The target is the DUF982 domain-containing protein from Phyllobacterium myrsinacearum.

Target sequence: MVVLMMECQYNMVTRGLGCFWASHIMRKLTFESVTVETRQIGTYRSIASVKEAAEFLSDDWPARHGPSYLAAQQICLDALNGERTVGEARKAFIAAAKTVDIFVQDRR

Starting minibinder: MSEAEMRRILKRNMRKIIRIIRRVKNIDPDLARILKRMARVTIEDLRELDGSNEDEEEFERLLDADDEEEEEQ

Co-folded model of the target and the binder:
Amino acid sequence: MVVLMMECQYNMVTRGLGCFWASHIMRKLTFESVTVETRQIGTYRSIASVKEAAEFLSDDWPARHGPSYLAAQQICLDALNGERTVGEARKAFIAAAKTVDIFVQDRR
Amino acid sequence: MSEAEMRRILKRNMRKIIRIIRRVKNIDPDLARILKRMARVTIEDLRELDGSNEDEEEFERLLDADDEEEEEQ
Repeated sequence: MVVLMMECQYNMVTRGLGCFWASHIMRKLTFESVTVETRQIGTYRSIASVKEAAEFLSDDWPARHGPSYLAAQQICLDALNGERTVGEARKAFIAAAKTVDIFVQDRR
Repeated sequence: MSEAEMRRILKRNMRKIIRIIRRVKNIDPDLARILKRMARVTIEDLRELDGSNEDEEEFERLLDADDEEEEEQ
């Protein structure tokens, strides 16, 4: 039984570190939403987490991948790895969206 | 920004994508799938800059090996 208890404790410590990062990622690193145009005219998407920003950069980016796109990609990856804040990722994503004219302001 | 700097950023992003996939594959499979798609997009960006298949082939091997062989065990 001691070996099984030690294995459980080892597993908890290792999974504890993994659970800490997974719990952080499972919360999606959420931020105040950003509305962007998609490739389909008249269609919009709300982005409210680093995970959703990463998905949009990968799947739905409607233009060339310029320097601001690469910076947004880098900062989103850094945030997923715990090296940068969700606010930094949000700001970088907005900056990239503005460079290709897909960022939508809410106020009209 | 110079092509050399963009190439350095793309390679750094590629390495980080692979590292994160390895960490989250069994914890958040949806994120791992998103990052795999991001990896493929990043490989294409690198190919367009370099005009060469060597970097693309190396990263594709790393991506396939780490996702398929290591995780099946």

Every structure and binding outcome here comes from computation rather than experiment.

## Step 1: N13→I, K16→S, I27→S

The predicted effect of these first-helix changes on binding is neutral. I13 trades a hydrogen bond to target Q73 for packing against L70. S16 gives up salt bridges to target D78 and E83 but hydrogen-bonds to Q74, so gains and losses may cancel. The starting design remains the template, the best design so far, on which each step builds.

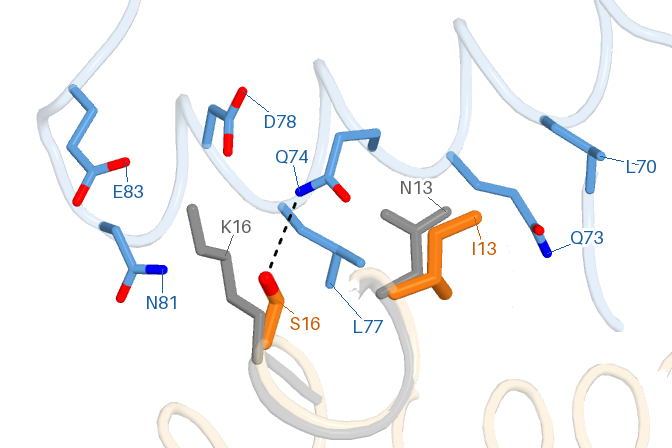
N13→I and K16→S near target L70, Q74 and L77, with old side chains gray, new ones orange and target residues blue. In every panel, a dashed line is a polar contact in that particular model; the text goes by what most predictions agree on, which may be fewer bonds.

## Step 2: N13→H, K16→W, R37→H

What this variant does to predicted binding is reduce it. H13 keeps the hydrogen bond to target Q73, but W16 and second-helix H37 lose their salt bridges to the target's acidic residues. Step 1 tolerates losing those at position 16, which points tentatively to the missing R37 or the bulky tryptophan.

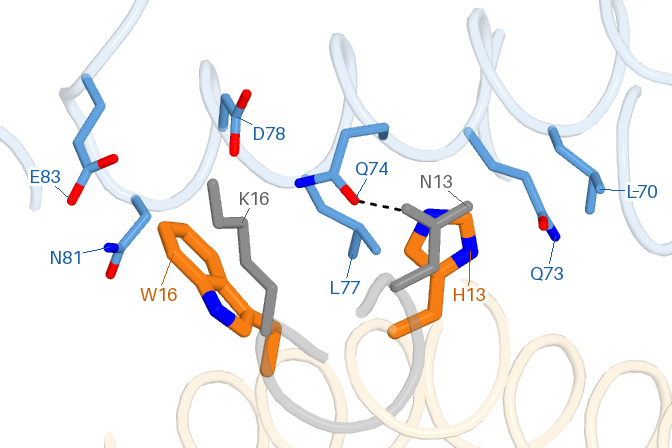
N13→H and K16→W with target Q73, L77, N81 and E83.

## Step 3: K16→R, I27→L, I34→T

These changes produce essentially unaltered binding in the model. R16 keeps lysine's salt bridges to target D78 and E83. On the second helix, the smaller T34 still touches target E55 but no longer K51 or A54, at no evident net cost. The template stays.

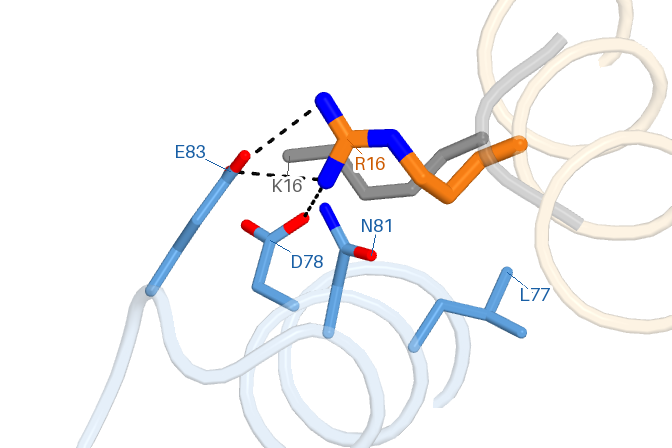
K16→R beside target L77, D78 and E83.

## Step 4: D28→F, L31→A, T42→V

Judged against the template, this trio confers diminished predicted binding. In the binder's loop, F28 cannot replace aspartate's salt bridge to target K51. On the second helix, A31 loses leucine's packing against target K51 and L80, and V42 has no hydroxyl to offer target Q73. Any of these losses could contribute.

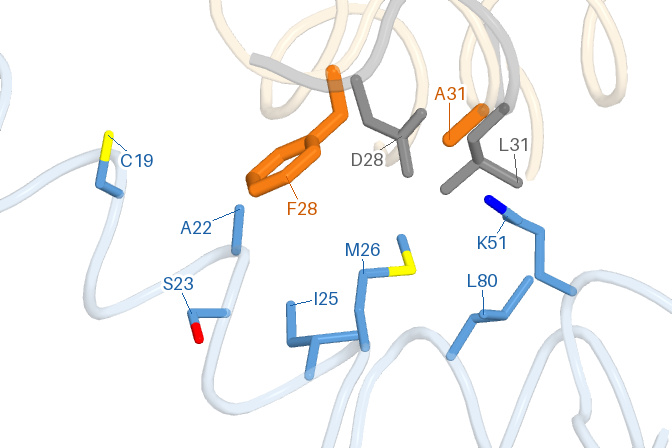
D28→F and L31→A near target A22, S23, K51 and L80.

## Step 5: I9→L, D30→E, T42→N

This set is predicted to be neutral for binding. The longer E30 forms a salt bridge with target K51 but also approaches the negative E55, which may offset the gain. N42 keeps the hydrogen bond to target Q73, and position 9 still only grazes the target.

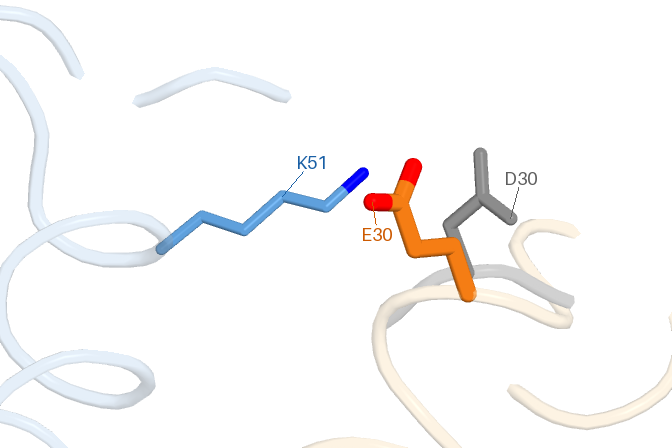
D30→E next to target K51.

## Step 6: R23→Y, I27→L, L35→V

Once these changes are made, the modelled interaction is undermined. Late in the first helix, Y23 lies against target L17 and gives up arginine's hydrogen bond to N81. That loss is a plausible cause, though shrinking the binder's L35, which skims target L77 and L80, may also matter.

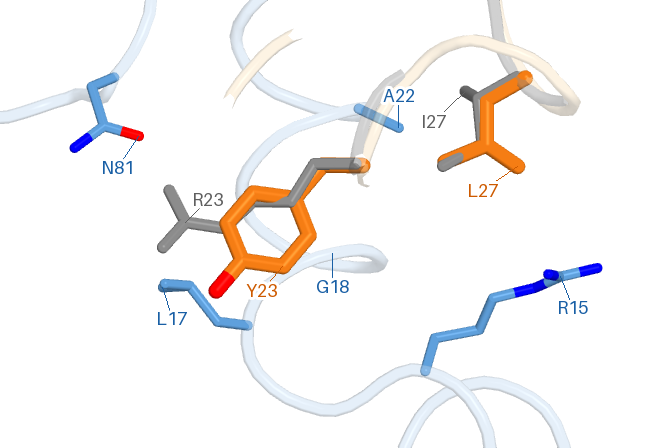
R23→Y and I27→L with target L17, A22 and N81.

## Step 7: I20→T, D30→E, D67→E

The computed effect on binding is neutral. T20 exchanges hydrophobic contact with target L77 for contact with L80 and a hydrogen bond to N81, apparently an even trade. E30 again pairs with target K51, while third-helix E67 makes no lasting contact. None of the three is kept.

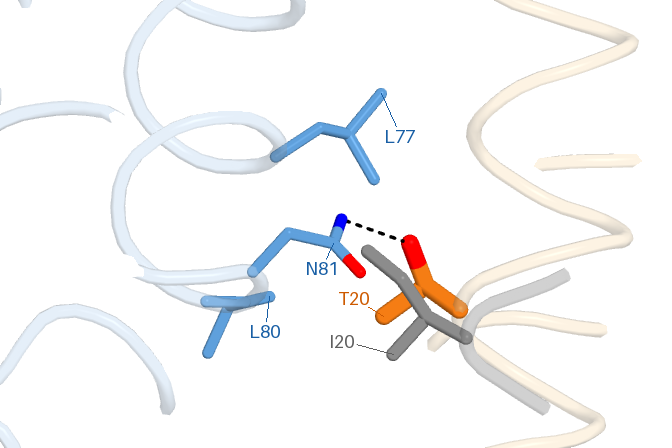
I20→T among target L77, L80 and N81.

## Step 8: R23→Q, L31→Y, L35→M

Relative to the template, this variant reduces predicted binding. Y31 retains contact with target K51 and L80, and M35 settles against that same leucine. The shorter Q23, however, loses the hydrogen bond to target N81, echoing step 6, and the binder's R37 loses its salt bridge to target E55.

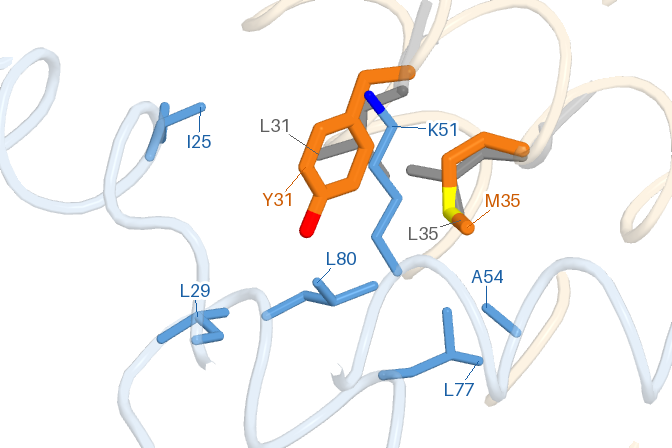
L31→Y and L35→M facing target K51, L77 and L80.

## Step 9: L10→N, R12→L, I34→Y

What these changes produce is weaker predicted binding. Polar N10 largely lets go of target L70, and L12 makes no stable contact. Y34 loses target A54, while the binder's nearby R37 and M38 lose target E55 and L77, respectively. The ring may fit poorly along this stretch of the second helix.

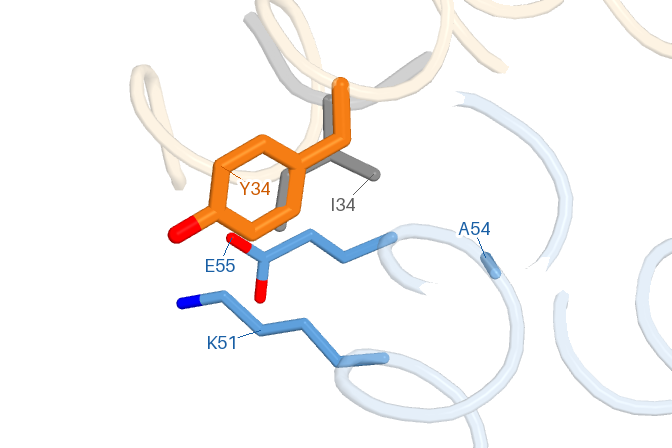
I34→Y against target K51, A54 and E55.

## Step 10: M6→D, D28→Q, L31→D

Compared with the template, this combination confers greatly diminished binding in the model. D6 still touches target L70. Q28 drops the salt bridge to target K51, and D31 picks one up but loses L80. Placing a charge where leucine once packed probably costs more than the new pairing repays, although no change is isolated here.

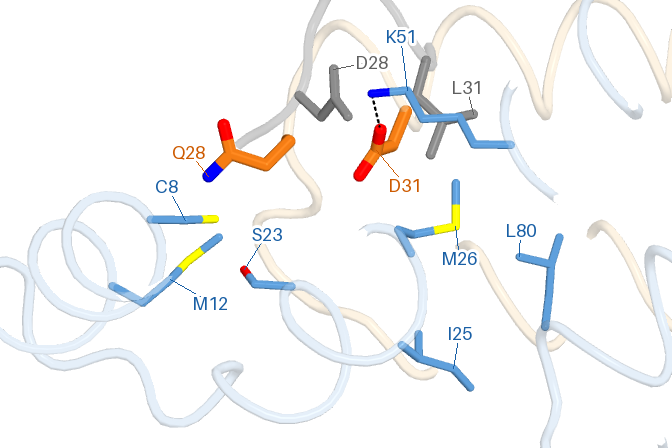
L31→D and D28→Q near target S23, M26, K51 and L80.

## Step 11: M6→R, N13→I, K16→D

These first-helix changes are predicted to be beneficial for binding, and the variant becomes the template. R6 keeps methionine's contact with target L70 and adds a hydrogen bond to the backbone of H65. I13 rests against target L70, Q74 and L77. D16 hydrogen-bonds to target Q74, despite sitting near the negative D78.

Step 1 has the same isoleucine and a similar hydrogen bond without any gain, so R6 is the likeliest contributor. Its long chain can pack against leucine while its tip donates a hydrogen bond.

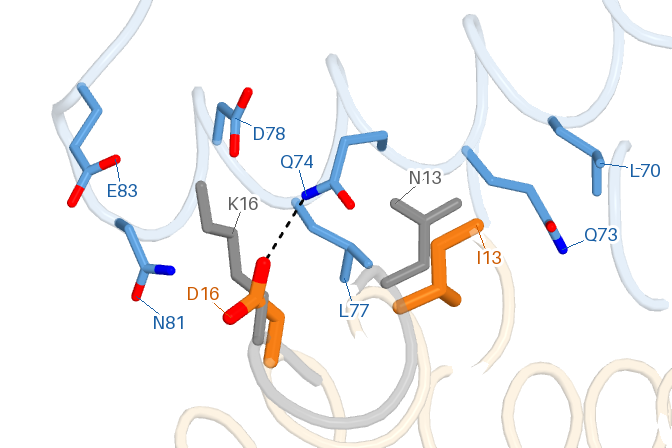
N13→I and K16→D with target L70, Q74, L77 and D78.

## Step 12: I9→A, I27→S, E56→S

With these changes made, the predicted interaction is strengthened, and all three join the template. The contacts do not explain why. A9 only brushes target L70, where isoleucine packed, and neither position 27 nor third-helix position 56 steadily touches the target before or after.

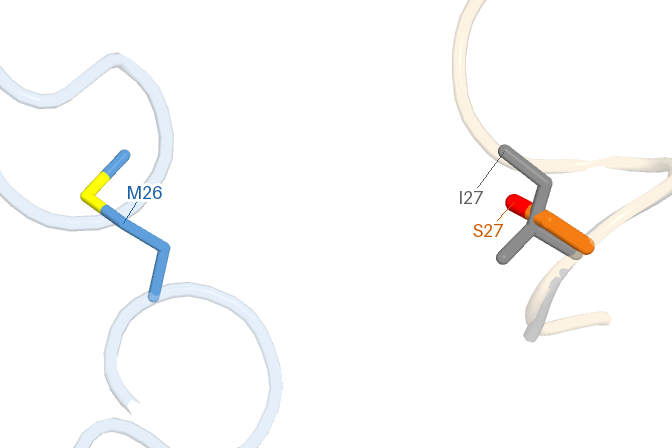
I27→S with target M26.

## Step 13: D16→E, S27→L, I34→F

The expected effect on binding is unfavorable. E16 keeps the hydrogen bond to target Q74 but brings its charge near E83 as well as D78. F34 loses target K51, the binder's D28 loses its salt bridge, and its I20 and L31 come away from target L80. Both repulsion and another awkward ring at position 34 are plausible causes.

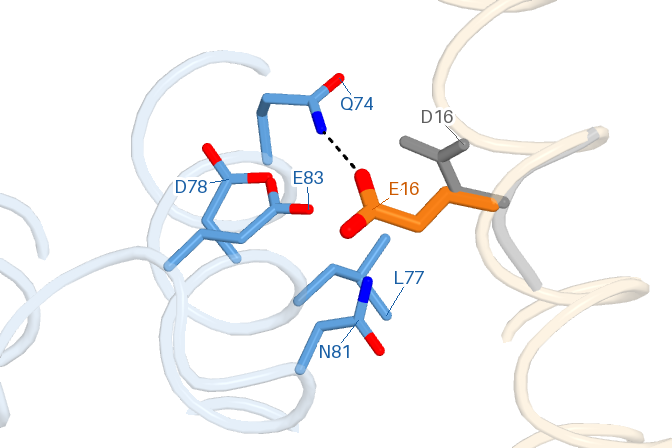
D16→E near target Q74, D78 and E83, with the old binder laid onto the new pose.

## Step 14: R6→E, I17→V, L35→V

What this variant does to modelled binding is reduce it. E6 cannot donate arginine's hydrogen bond to the backbone of target H65, and it scarcely reaches L70. V17 still meets target L77 and V35 remains marginal, making position 6 the most visible loss, though the smaller valines could also loosen the binder's own packing.

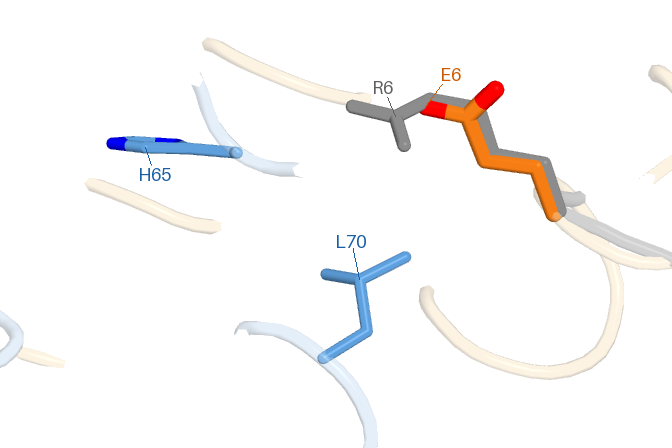
R6→E beside target H65 and L70.

## Step 15: R6→S, L10→I, D30→N

These changes produce weaker computed binding. I10 maintains contact with target L70, and N30 gives up only a glancing touch on target K51. Short S6 loses the bond to target H65 and most of the L70 contact, again suggesting that arginine's reach matters.

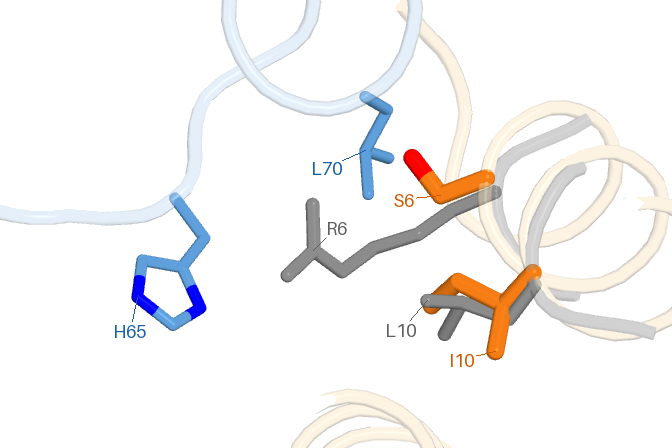
R6→S and L10→I with target H65 and L70.

## Step 16: D16→S, I18→L, L49→T

Judged against the template, this set confers no real change in predicted binding and is not kept. S16 preserves the hydrogen bond to target Q74 and the contact with L77, and removing the charge near D78 brings no evident benefit. Binder positions 18 and 49 stay clear of steady contact.

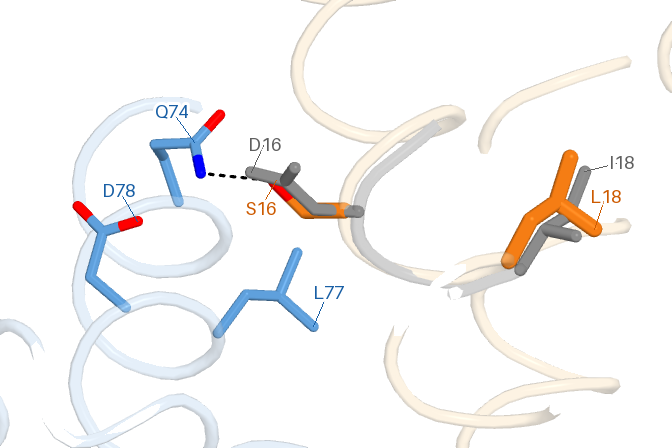
D16→S and I18→L with target Q74, L77 and D78.

## The resulting design

The best design is the template from step 12, carrying M6→R, I9→A, N13→I, K16→D, I27→S and E56→S. It is predicted to bind better than the start, with a confidently modelled interface.

Final sequence: MSEAERRRALKRIMRDIIRIIRRVKNSDPDLARILKRMARVTIEDLRELDGSNEDSEEFERLLDADDEEEEEQ

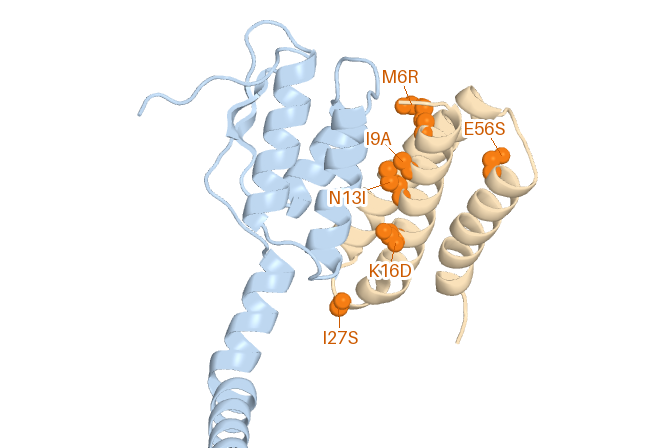
The whole final complex, with the target pale blue, the binder pale orange and side chains that differ from the start as orange spheres.

## What this target wants

The predictions favor a hydrophobic first-helix face, with L10, I13, I17 and I20 covering target L70, L77 and L80. An arginine flanks each end: R6 bonds to the backbone of target H65, and R23 to target N81. Position 16 is more permissive, accepting either a basic side chain for the target's acids or a small polar one for its Q74.

Along the loop and second helix, the favored design pairs D28 with target K51, R37 with target E55 and D59, and D45 with target H65. The binder's L31, I34 and M38 supply the packing, though threonine is tolerated at 34.

Because the changes come in groups, the warnings are inferences. The predictions argue against replacing the binder's L10, R23, D28, L31 or L35, against acidic or short side chains at 6, and against aromatic rings at 34. The largest predicted loss comes in the variant that puts a charge at 31, even though that charge finds a salt bridge.